Side-chain swaps in a minibinder against ribosomal RNA small subunit methyltransferase E

The starting design is a helical minibinder of 76 residues that rests its second and third helices on the strands and neighbouring loops of its target, ribosomal RNA small subunit methyltransferase E. Every structure and outcome described here is computed, not measured.

Target sequence: MQLFYAPAIDKEQSTFTFDKDESKHIIRVLRKKEGDILFVTNGRGTLFETRISLASDRSCLTDIVGYTDKEQTPFRLHLAVAPTKMNERYEWFLEKATEIGIHEITPIICDHSERKVVKTERFEKIIQSAMKQSLQLHLPQLNEPITLKEFLKQDHQGALYIAHCEDDQTKELLKNKIQPQENYLLLVGPEGDFSPVEIKIALEKGFKPVSLGHTRLRTETAALVACHSFVFANE

Starting design: MSFKERVLELFEEVREEQPDVSREKKKENVEILGDLLEGAKDREEVADIARRAAFHFSRKFGEEFSRRLEEFARRQ

From the binder's second helix, Leu36 lies against target Leu54, Ser56 and Leu61, while Asp35 and Glu38 lean on target Arg58, Glu38 through a salt bridge. From the third helix, Arg52 forms a salt bridge with target Glu34, hydrogen-bonds to the backbone of Ser53 and lies along Leu54. Binder His56 touches target Thr15 and Leu61, with a backbone hydrogen bond to Thr15 and a further hydrogen bond to Thr17. All swaps below are in the binder.

1. The first mutant combines D35E and R52V. Asp35 rests on target Arg58, and Arg52 reaches target Glu34, Ser53 and Leu54. The pair is expected to weaken the complex, and the starting design stays. No reliable placement of the mutant emerges. Valine has neither the charge nor the hydrogen-bond donors of arginine, which is a plausible cause, although the longer acid at position 35 may contribute.

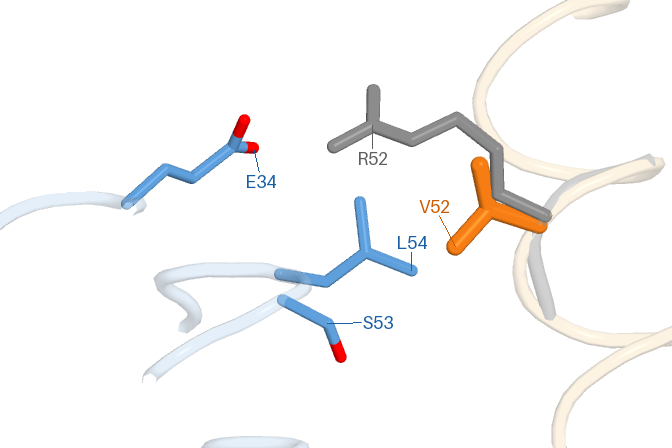
R52V, with the mutant laid onto the earlier design's pose, near target Glu34, Ser53 and Leu54; in the close-ups the old side chain is gray, the new one orange and the target blue. These views use one predicted model apiece and draw its polar contacts as dashes; the text counts only contacts that most of the models share.

2. I49H replaces a third-helix isoleucine that only grazes target Leu54. The swap yields a stronger predicted binder, which becomes the best design so far. His49 now lies against Leu54. Elsewhere, binder Asp35 gains a salt bridge with target Lys20, and binder Leu36 loses touch with target Leu61. The flat ring probably covers Leu54 better than isoleucine does, though the new salt bridge may also help.

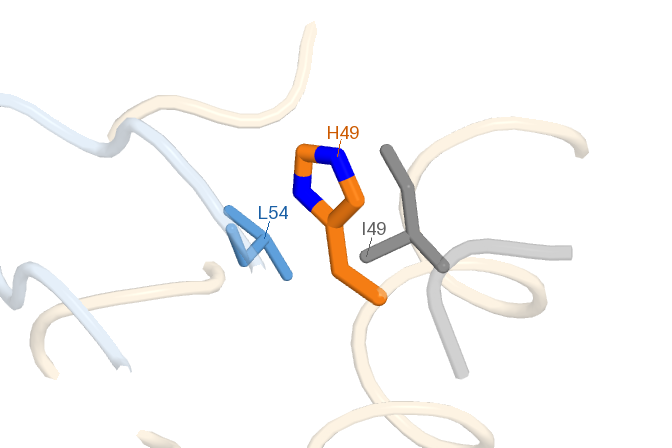
I49H beside target Leu54.

3. L36V shortens a second-helix leucine that at this stage rests on target Leu54. After the swap, the binder is modelled to hold the target more tightly than the best design so far, and Val36 is carried forward. The valine meets both Leu54 and Leu61, while binder Glu38 gives up its salt bridge with target Arg58. A compact, branched side chain seems to fit this hydrophobic patch better, enough to outweigh the lost charge pair.

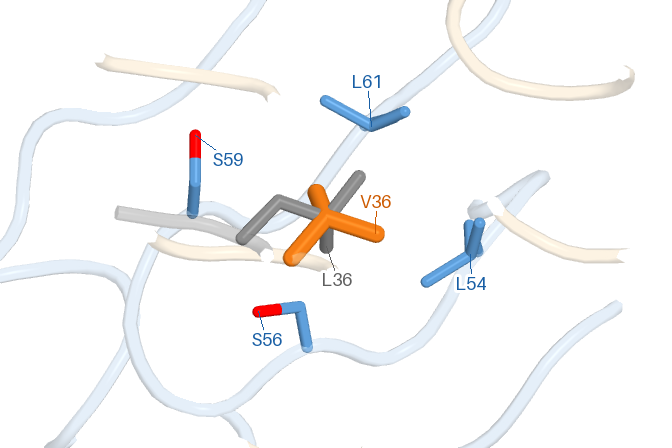
L36V with target Leu54, Ser56, Ser59 and Leu61.

4. I32S and D35W alter neighbouring turns of the second helix. Ile32 sits on target Thr17, and Asp35 pairs with target Lys20 and leans on Arg58. The prediction is a large regression from the best design so far, and neither swap is kept. The mutant has no dependable docked position. Serine offers little surface to Thr17, and tryptophan puts an uncharged, bulky ring beside basic residues; either could be responsible.

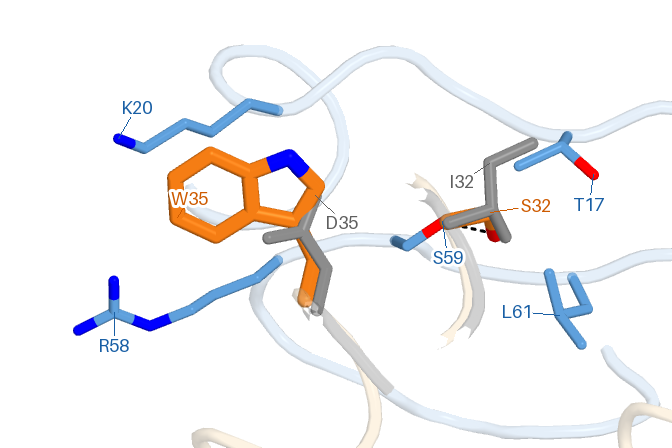
D35W and I32S with target Thr17, Lys20, Arg58, Ser59 and Leu61.

5. I32N and V36E make the second helix more polar where Ile32 meets target Thr17 and Val36 meets target Leu54 and Leu61. The computed verdict on binding is strongly unfavorable, so the mutant is set aside. Its position on the target is uncertain. Burying a carboxylate against leucines is usually costly, but the loss of Ile32 cannot be separated from that effect.

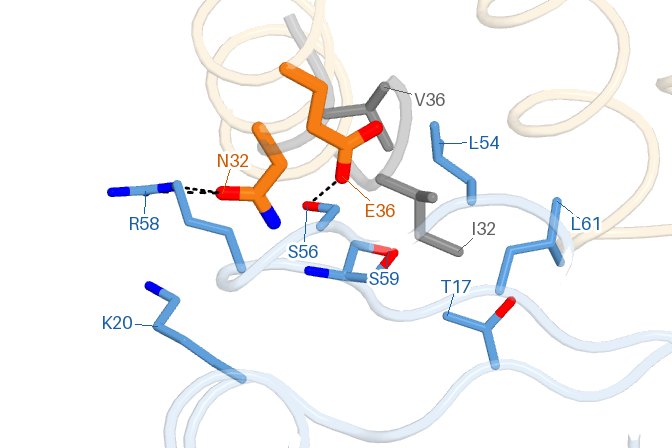
V36E and I32N with target Thr17, Leu54, Leu61 and nearby residues.

6. D35N removes the charge that pairs with target Lys20 beside Arg58, and H49R replaces the ring lying on target Leu54. Together they are expected to strengthen the complex, and both enter the best design so far. Asn35 loses the salt bridge, stays against Arg58 and hydrogen-bonds to target Ser59, while Arg49 keeps the contact with Leu54. An amide can donate as well as accept hydrogen bonds, and arginine's long aliphatic stem can cover a leucine. Either feature might account for the gain.

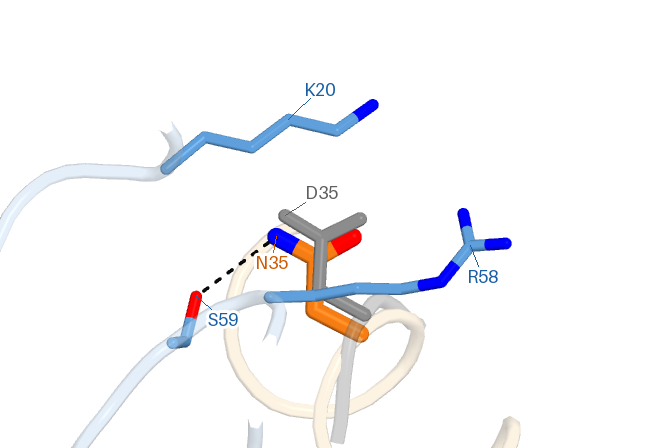
D35N with target Lys20, Arg58 and Ser59.

7. V36A trims the valine that spans target Leu54 and Leu61. This leaves a much weaker predicted binder, and valine stays. Ala36 still touches Leu54 but no longer reaches Leu61, and a new backbone hydrogen bond between binder Asn35 and target Ser56 does not compensate. Since valine also outperforms leucine, the site appears to need a particular size: alanine underfills it, and leucine fits less neatly.

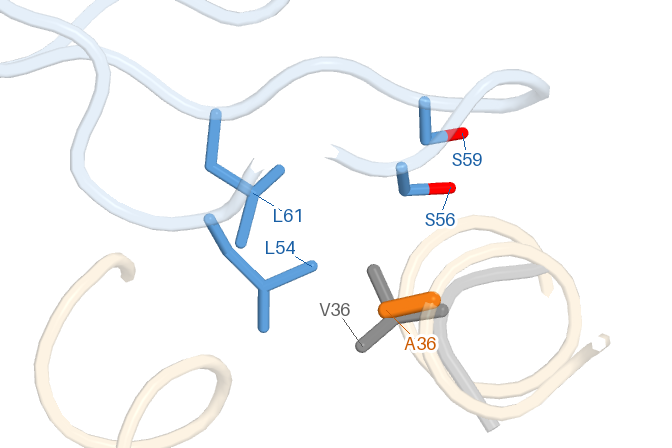
V36A with target Leu54, Ser56, Ser59 and Leu61.

8. E38Q is paired with R52W. Glu38 rests on target Arg58, and Arg52 ties together target Glu34, Ser53 and Leu54. With these swaps, the modelled grip is far looser than that of the best design so far, which is retained. No trustworthy pose is found. Tryptophan cannot form the salt bridge with Glu34 and may be too broad for the space, but this mutant alone does not show which swap matters.

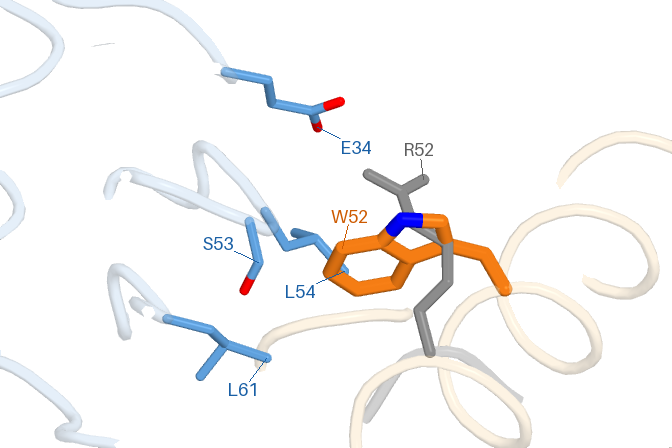
R52W, with the mutant laid onto the earlier design's pose, near target Glu34, Ser53, Leu54 and Leu61.

9. R15Y, in the first helix, and L33A, in the second, change residues that make no consistent contact with the target. The prediction is an improvement on the best design so far, and both are carried forward. Neither Tyr15 nor Ala33 settles against the target, so the contacts do not explain the gain. An effect on how the binder's own helices fit together is possible, and the share of each swap is unknown.

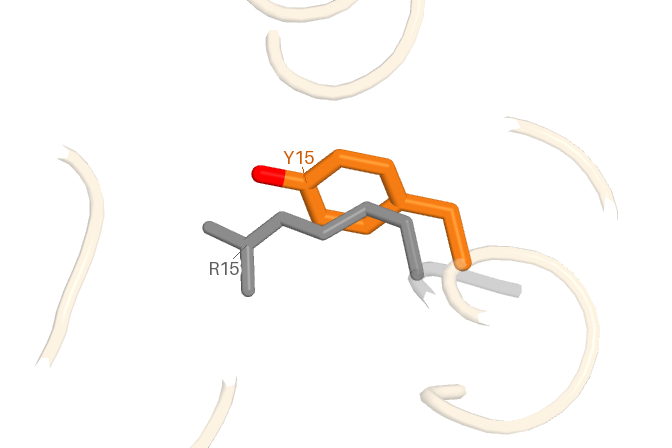
R15Y, with no target residue close enough to be drawn.

10. H56R replaces the third-helix histidine that now touches target Thr15, Phe16 and Leu61 and hydrogen-bonds to Thr15 and Thr17. The predicted effect on binding is strongly unfavorable, and histidine stays. Arg56 points elsewhere, lying against and hydrogen-bonding to target Ser53 and forming a salt bridge with Asp63. The short ring apparently suits the strand surface around Phe16, and the new polar contacts do not repay leaving it.

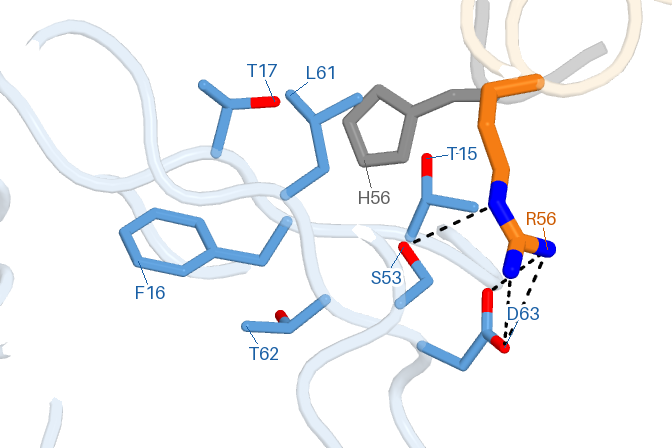
H56R with target Thr15, Phe16, Thr17, Ser53, Leu61 and Asp63.

11. V36A and R49A cut back Val36, which covers target Leu54 and Leu61, and Arg49, which also lies on Leu54. The pair is expected to weaken the complex greatly and is dropped. Ala36 merely brushes target Leu54, Ser56 and Ser59, Ala49 hardly reaches Leu54, and binder Arg52 slips off that leucine too. Uncovering Leu54 is a likely cost, but V36A alone is already very damaging in the predictions, so the part played by R49A remains open.

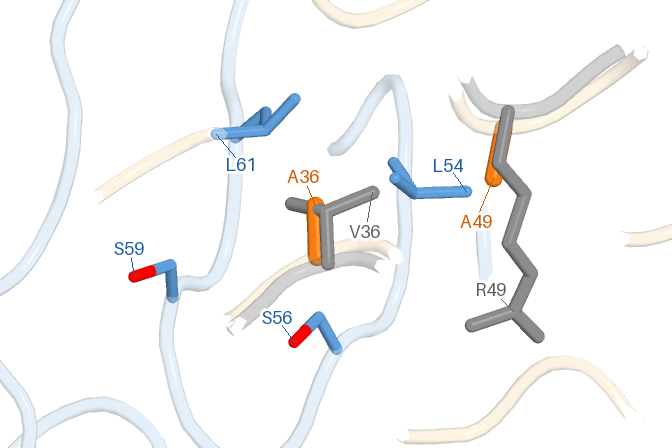
V36A and R49A with target Leu54, Ser56, Ser59 and Leu61.

12. V36T introduces a hydroxyl where valine meets target Leu54 and Leu61, and R52L replaces the arginine engaging target Glu34, Ser53 and Leu54. The result is a far weaker predicted binder, and neither swap is adopted. The mutant cannot be placed with confidence. Threonine keeps valine's shape but is more polar, and leucine cannot make arginine's polar bonds. Every mutant lacking Arg52 has lost a reliable pose, although each also carries a second swap.

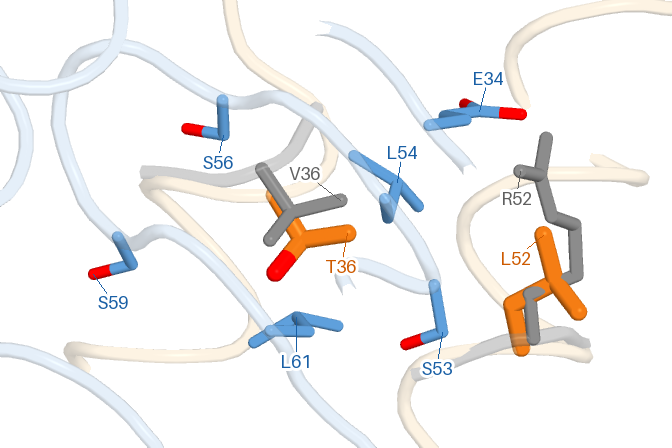
R52L and V36T, with the mutant laid onto the earlier design's pose, near target Glu34, Ser53, Leu54 and Leu61.

13. A53D changes a third-helix alanine that lightly touches target Leu61. After the swap, the binder is predicted to hold on far more loosely than the best design so far, and alanine stays. No convincing docked arrangement remains. Aspartate probably forces a larger, charged group into a tight hydrophobic spot, and it is also a poorer helix former than alanine.

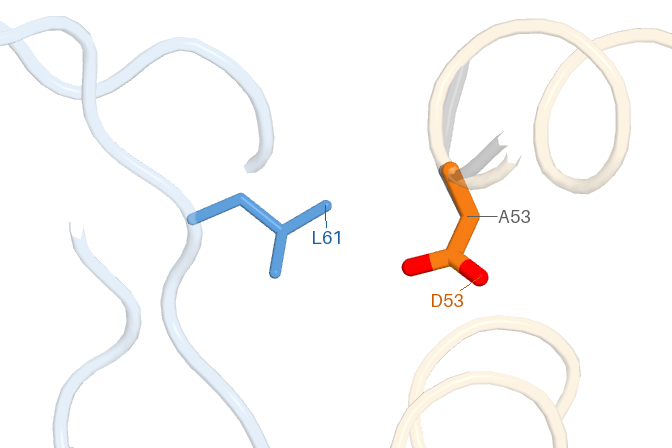
A53D, with the mutant laid onto the earlier design's pose, near target Leu61.

14. A47L enlarges a third-helix residue that has no lasting contact with the target. The prediction shows essentially no change from the best design so far, and the swap is not taken up. Leu47 likewise stays clear of the target, which suggests that the added bulk is tolerated but has nothing to offer the interface.

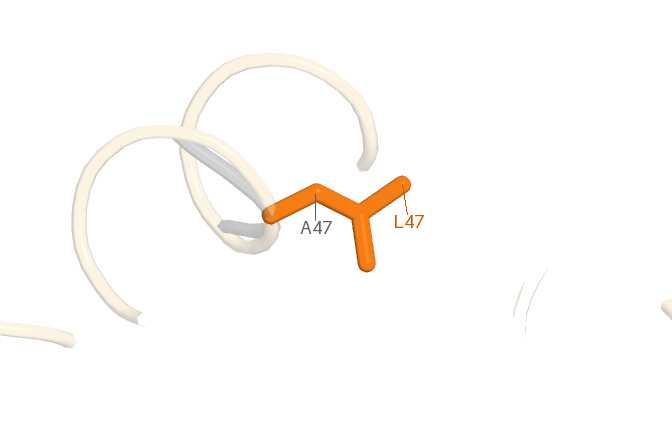
A47L, with no target residue close enough to be drawn.

15. E38Q, now alone, neutralizes the glutamate resting on target Arg58. The computed verdict is neutral, and Glu38 is retained. Gln38 lies against Arg58 just as glutamate does, so the charge seems dispensable, consistent with the earlier loss of its salt bridge. This also points to R52W as the likely source of the damage in mutant 8.

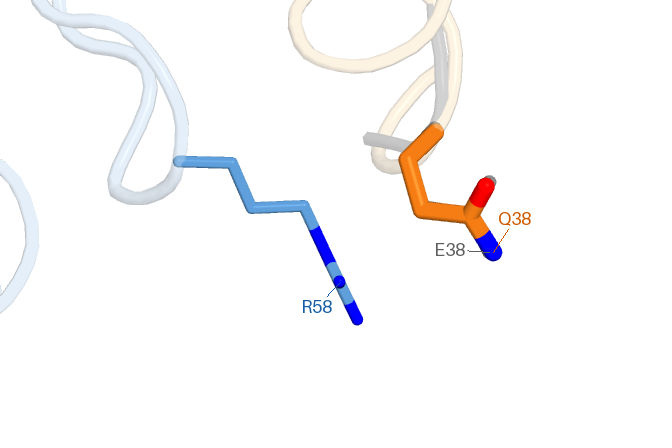
E38Q beside target Arg58.

The best design overall is mutant 9, which differs from the start by R15Y, L33A, D35N, L36V and I49R. It is predicted to bind far better than the starting design, with a confidently modelled interface.

Final design: MSFKERVLELFEEVYEEQPDVSREKKKENVEIAGNVLEGAKDREEVADRARRAAFHFSRKFGEEFSRRLEEFARRQ

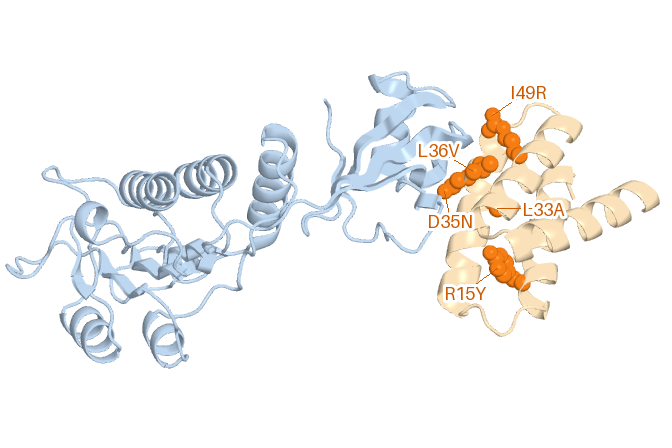
The whole final complex, with the target pale blue, the binder pale orange and the side chains that differ from the start as orange spheres.

The predictions favor a binder that covers target Leu54 and Leu61 closely and surrounds them with well-placed polar contacts. Binder position 36 does best with valine, which reaches both leucines. Position 49 favors a side chain that can lie on Leu54, such as histidine or arginine, and position 53, beside Leu61, favors alanine over aspartate. Arg52 appears to anchor the third helix to target Glu34 and Ser53, and His56 seats it on Thr15, Phe16 and Thr17.

Along the second helix, the favored design has Asn35 hydrogen-bonded to target Ser59 and Ile32 against Thr17, though neither position is tested alone. Glutamate and glutamine serve equally at position 38, beside target Arg58. The predictions argue against acidic side chains facing the leucine patch, alanine at position 36, hydrophobic replacements for Arg52, and giving up the fit of His56 for a new salt bridge.